Engineer: The target is the stage 0 sporulation protein A homolog from Ruminococcus: MSRILVVDDDSMAVRMIGFILKKSGHDCLSASSGAQGMALLKSENPDLMLLDVEMPGENGFEVLEALRRESGISDAKVCLMSGTVTDDLRERAEKLGTVGFISKPVSAQELMQVLSRTEI

The starting design is a 66-residue minibinder: MNKYEKKAMEIISKLDGEYKLYSADVRIYKLKGKRFERFLFFSVDGKQLVNIQIDVDTNDIYIRIL

Predicted starting complex, target first:
């Protein structure tokens, strides 16, 4: 059993991802903003953060860059989620040390592949 | 109950099992400019989640069974 933090402003998407994770035996935390997500990352120390790139008023890449600079959470395992996935965005994600970059809507198969690669 | 909710209920009634509507909302996808009525159903036995989204302009229906 692992604890996975989902950061996404879309409450229906969070619920669907949480259902997938629960069926796979994982505990799920949720945040609706980057700030809330970073706070939970520090306080709950989840095994993986799923981070939406497209949130109102903020970019998930900027959140990821900020957390990589912050002592205590800079090594957190992060998988990005985006409705748009291009080669340029994948390269940027890889340079920031993500464990995955998956397309939305999130499929159970793609999510399980990320968890397997992360040994969760 | 609006016409989109009635359509979602009709669709869910054709699936095996019994379902309850868990949530419904309207989402505007800014990148694509499309407006969707979205519905999330849980099966009564707790084993299945069904998402139904209806494009309000085209009436196209998108169903995800989880």
């Amino acid at each position: 059993m692992s604890r996975i933090l989902v950061v996404d402003d879309d409450s229906m998407a969070v619920r669907m991802i949480g259902f997938i994770l629960k069926k796979s035996g994982h505990d799920c935390l949720s945040a609706s903003s980057g700030a809330q997500g970073m706070a939970l990352l520090k306080s709950e120390n989840p095994d993986l953060m799923l981070l939406d790139v497209e949130m109102p008023g903020e970019n998930g890449f900027e959140v990821l860059e900020a957390l990589r600079r912050e002592s205590g959470i800079s090594d957190a395992k992060v998988c990005l989620m985006s409705g748009t996935v291009t080669d340029d965005l994948r390269e940027r994600a890889e340079k920031l040390g993500t464990v995955g970059f998956i397309s939305k809507p999130v499929s159970a198969q793609e999510l399980m592949q990320v968890l397997s690669r992360t040994e969760i | 109950m609006n016409k989109y909710e009635k359509k979602a209920m009709e669709i869910i009634s054709k699936l095996d099992g019994e379902y309850k509507l868990y949530s419904a909302d309207v989402r505007i996808y800014k990148l694509k400019g499309k407006r969707f009525e979205r519905f999330l159903f849980f099966s009564v036995d707790g084993k299945q989640l069904v998402n139904i989204q209806i494009d309000v302009d085209t009436n196209d229906i998108y169903i995800r069974i989880l």

How does it sit on the target?

Analyst: It has no reliable placement. Every structure and binding effect here comes from computational prediction, not measurement.

Engineer: What does the binder mutation L49F, on strand 3, do?

Analyst: It is predicted to diminish binding. Neither version settles on the target, so contacts cannot say why. The start remains the running best.

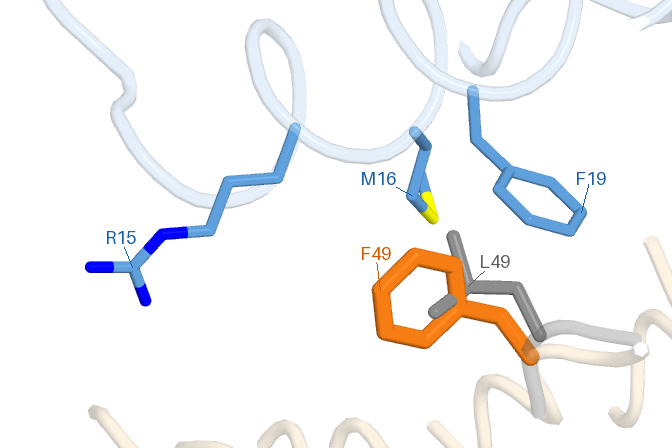
L49F near target R15, M16 and F19, with the old side chain gray, the new one orange and target residues blue. These views use one predicted model apiece and draw its polar contacts as dashes; only those that persist from model to model count as bonds in the text.

Engineer: And L40P/K47E?

Analyst: That pair is predicted to be damaging and is dropped. Proline may disturb strand 2, but the pose stays uncertain and the loop mutation K47E could also matter.

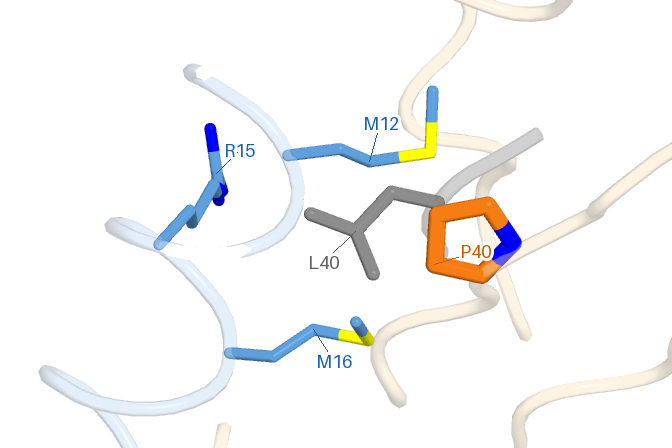
L40P with target M12, R15 and M16.

Engineer: How about K30P/K32S, in a loop?

Analyst: It is predicted to boost binding greatly and becomes the running best. The binder now has a definite pose, with P30 against target E54 and S32 grazing target T84. Proline may stiffen the loop, or shedding two long, charged side chains may help it fit; the mutations' contributions are not separated.

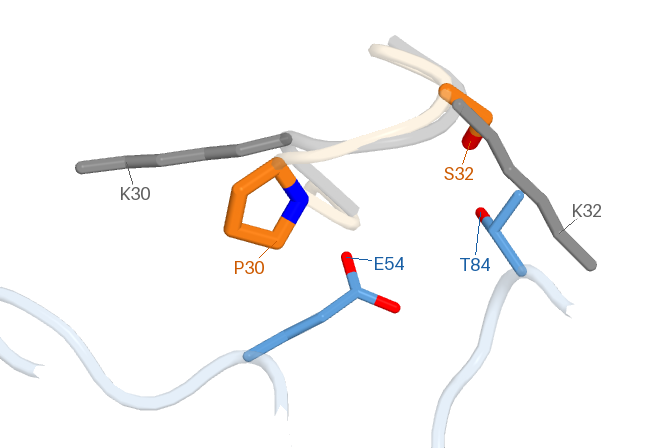
K30P/K32S with target E54 and T84, the old binder laid onto the new pose.

Engineer: Building on that, what about Y22F?

Analyst: It is predicted to be very damaging. On strand 1, the ring still lies against target R15, but its hydrogen bond goes with the hydroxyl. Binder Q53 also loses its packing with target P105, and binder R64 with target M16 and S107, suggesting that the bond helps position the whole sheet. Y22 stays.

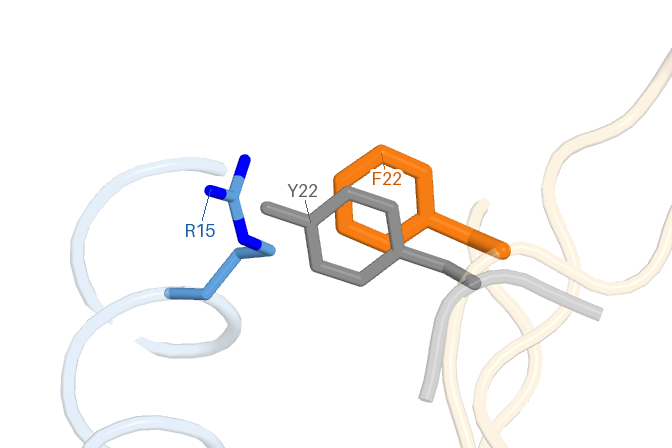
Y22F beside target R15.

Engineer: What happens with L40I?

Analyst: This is predicted to diminish binding sharply. L40 nestles against target M12, R15 and M16, whereas the isoleucine variant has no dependable pose. Branching nearer the backbone probably fits this target helix poorly, so leucine remains.

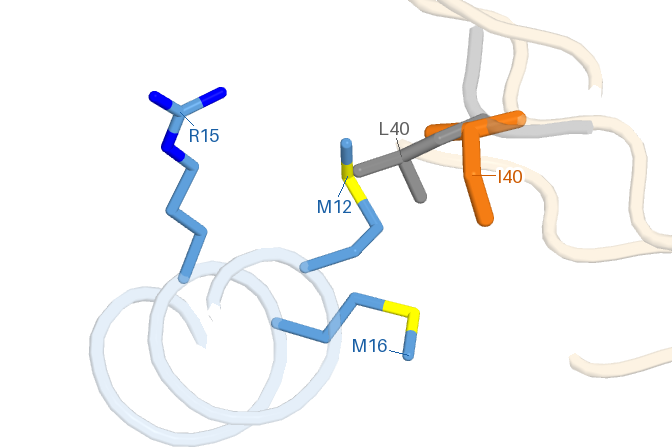
L40I with target M12, R15 and M16.

Engineer: And R27K, on strand 1?

Analyst: It is predicted to be advantageous and joins the running best. Arginine forms a salt bridge with target D9, contacts target D10 and hydrogen-bonds to the backbone of target E54, but lies near the positive target K104. Lysine only brushes D10. Relief of that repulsion may outweigh the lost contacts.

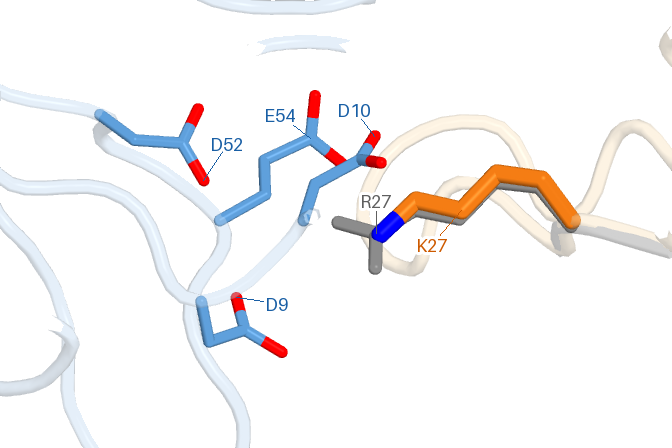
R27K with target D9, D10, D52 and E54.

Engineer: How does S32Y/R38V fare?

Analyst: The pair is predicted to be severely damaging and is discarded. The pose becomes uncertain. Valine cannot replace the salt bridge to target D10 made by R38, which also meets target M12 from strand 2, and tyrosine might crowd the loop near target T84. Either could be responsible.

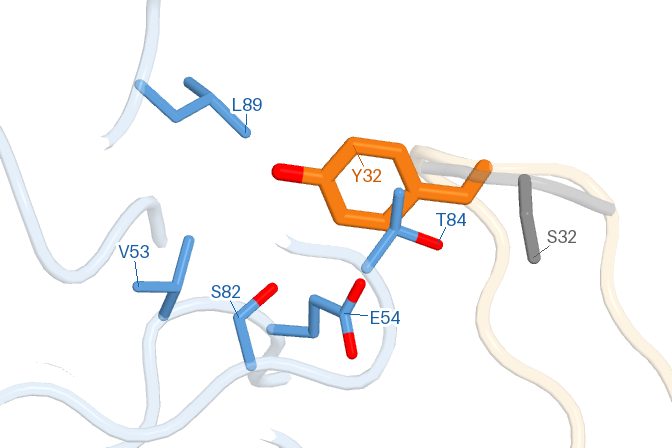
S32Y with target V53, E54, S82, T84 and L89.

Engineer: What about D25E/L31K?

Analyst: It is predicted to diminish binding greatly, so neither mutation is kept. Loop residue L31 rests on target E54 and T84, with a backbone hydrogen bond to E54; lysine holds no lasting contact. On strand 1, E25 reaches target M12 but keeps a negative charge near target D10. Binder Y29, P30 and Q53 lose contacts, though L49 gains one. The loop plausibly loses its anchor.

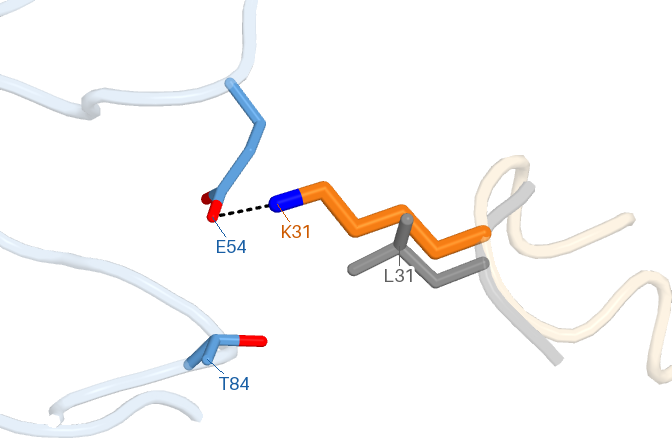
L31K with target E54 and T84, the old binder laid onto the new pose.

Engineer: And K27L/R64V?

Analyst: This trial is predicted to be damaging and is set aside. Leucine, like lysine, only skims target D10. On strand 4, valine still touches target P105 and S107 but lacks arginine's contact with target M16 and its hydrogen bond to the P105 backbone. Packing along the target helix also shifts. The shorter reach may be the cost, though K27L could contribute.

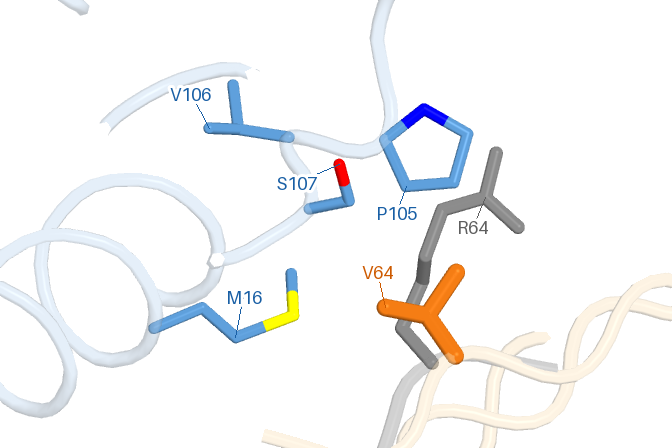
R64V with target M16, P105, V106 and S107.

Engineer: What does Q53W do on strand 3?

Analyst: It is predicted to diminish binding steeply, so glutamine stays. Tryptophan keeps the contact with target P105 and adds target K104, while binder S32 gains packing and a hydrogen bond with target T84. These gains do not explain the result.

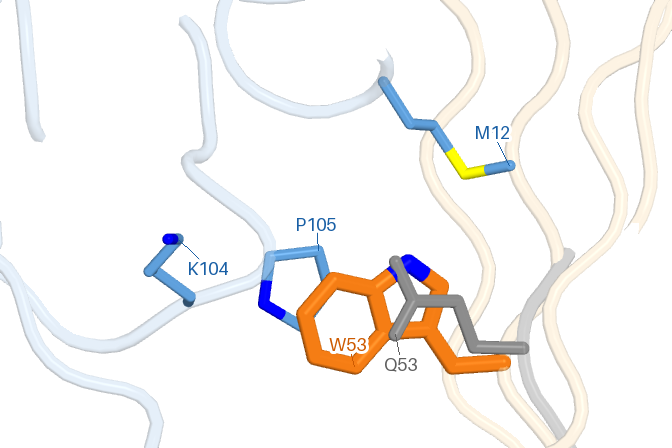
Q53W with target M12, K104 and P105.

Engineer: And F42W, on strand 2?

Analyst: That is predicted to be tolerated, with little change, and is not adopted. Either ring leans on target F19, so the extra bulk seems to add nothing.

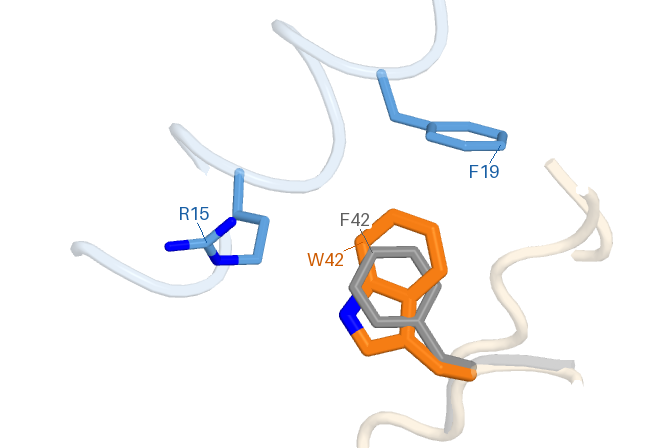
F42W with target R15 and F19.

Engineer: How about Y22W/K47Y?

Analyst: Together they are predicted to diminish binding, leaving the running best unchanged. Tryptophan touches target R15 without tyrosine's hydrogen bond, although binder S23 picks one up. Binder K27 also ends up near the like-charged target K104. Loop position 47 only grazes target F19 and K23 either way. As with Y22F, the missing hydroxyl is a suspect.

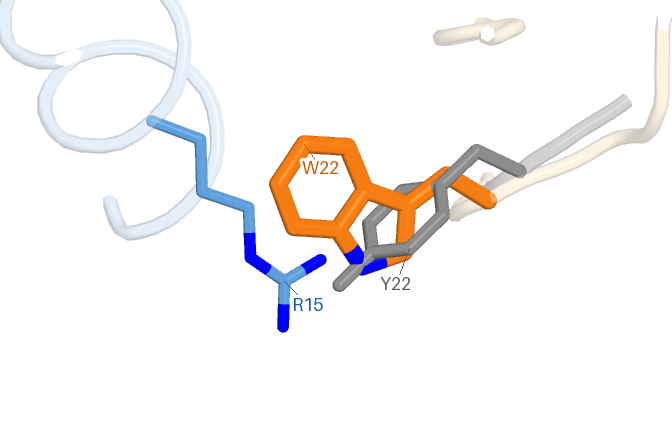
Y22W beside target R15.

Engineer: What about Y62I, on strand 4?

Analyst: It is predicted to boost binding and is carried forward. Tyrosine scarcely meets target P105, whereas isoleucine sits against it. A compact aliphatic side chain apparently suits the proline ring here.

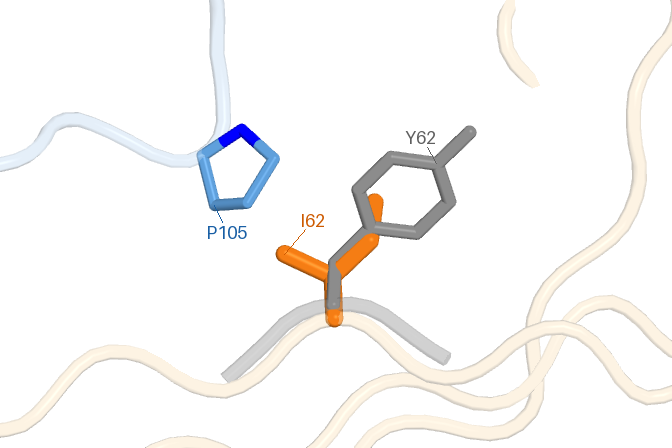
Y62I beside target P105.

Engineer: And L40Q/Q53Y?

Analyst: The combination is predicted to be highly damaging and is dropped. Glutamine hydrogen-bonds to target R15 and the backbone of target M12, but of leucine's packing it retains only M12. Y53 still contacts target P105. Binder Y22 loses its bond to R15 and binder R64 its packing with P105, while binder Y29 and S32 gain contacts. Both positions are sensitive on their own, so either may be at fault.

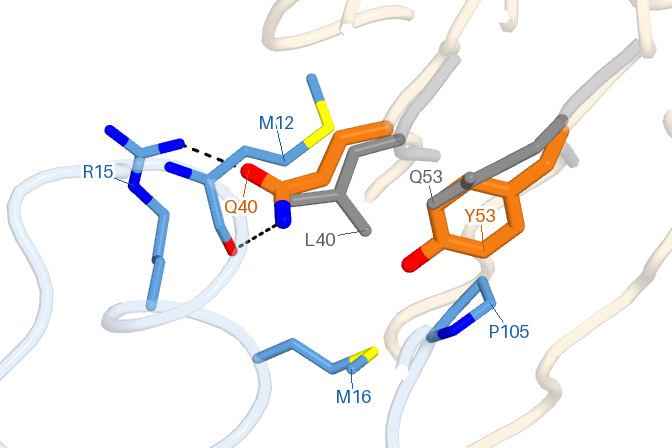
L40Q/Q53Y with target M12, R15, M16 and P105.

Engineer: What does N59G do?

Analyst: It is predicted to leave binding about the same and is not kept. Neither residue at this strand 4 position engages the target consistently.

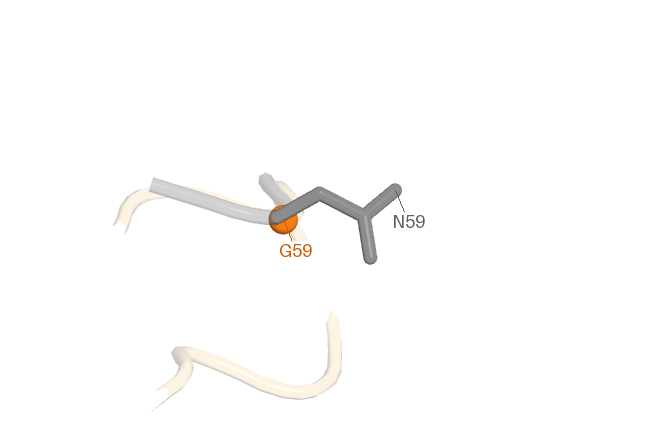
N59G, with no target residue close enough to draw.

Engineer: And P30Y?

Analyst: Tyrosine is predicted to be tolerated without real gain, so proline stays. Packing against target E54 gives way to a backbone hydrogen bond with it, suggesting that proline's rigidity is not essential.

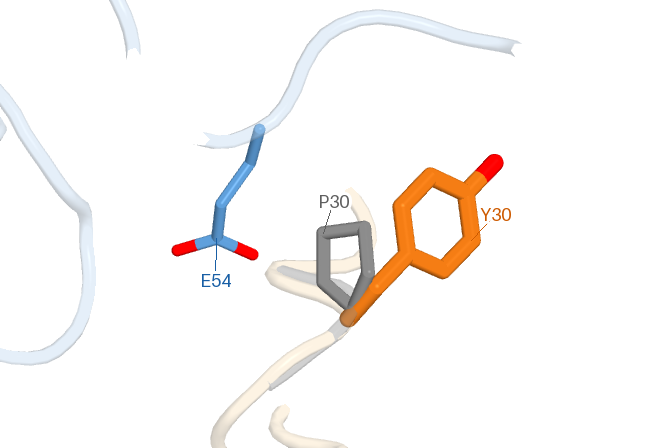
P30Y beside target E54.

Engineer: Which design is best overall?

Analyst: The one carrying R27K/K30P/K32S/Y62I, which together are predicted to boost binding greatly over the start, with a confidently modelled interface: MNKYEKKAMEIISKLDGEYKLYSADVKIYPLSGKRFERFLFFSVDGKQLVNIQIDVDTNDIIIRIL

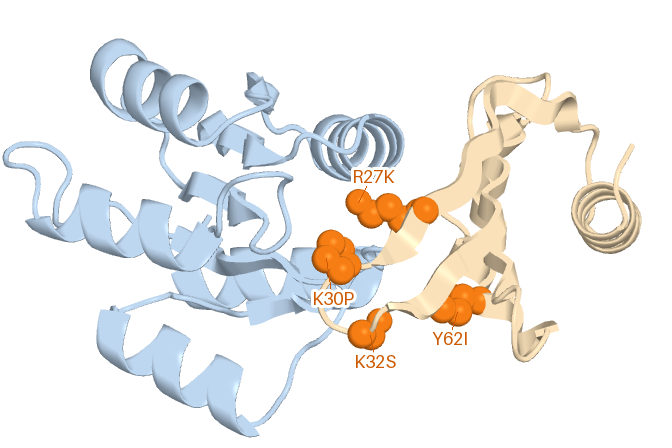
The final complex, with the target pale blue, the binder pale orange and side chains that differ from the start as orange spheres.

Engineer: So what does this target want from a binder?

Analyst: The predictions favor a sheet that covers the target's nonpolar M12, M16, F19 and I20, using binder L40, L49 and L66, with a tyrosine at 22 to hydrogen-bond to target R15. Around target P105, they favor compact I62, glutamine at 53 and a long arginine at 64 that reaches the backbone. Positive binder K27 and R38 both form salt bridges with target D10 in the final model, while L31 holds the loop against target E54 and T84, flanked by proline or tyrosine at 30 and serine at 32.

They argue against lysines at both binder positions 30 and 32, arginine at 27, isoleucine at 40, tryptophan at 53 and removing the hydroxyl at 22. Paired mutations also cast doubt on lysine at 31, glutamine at 40 and valine at 38 or 64.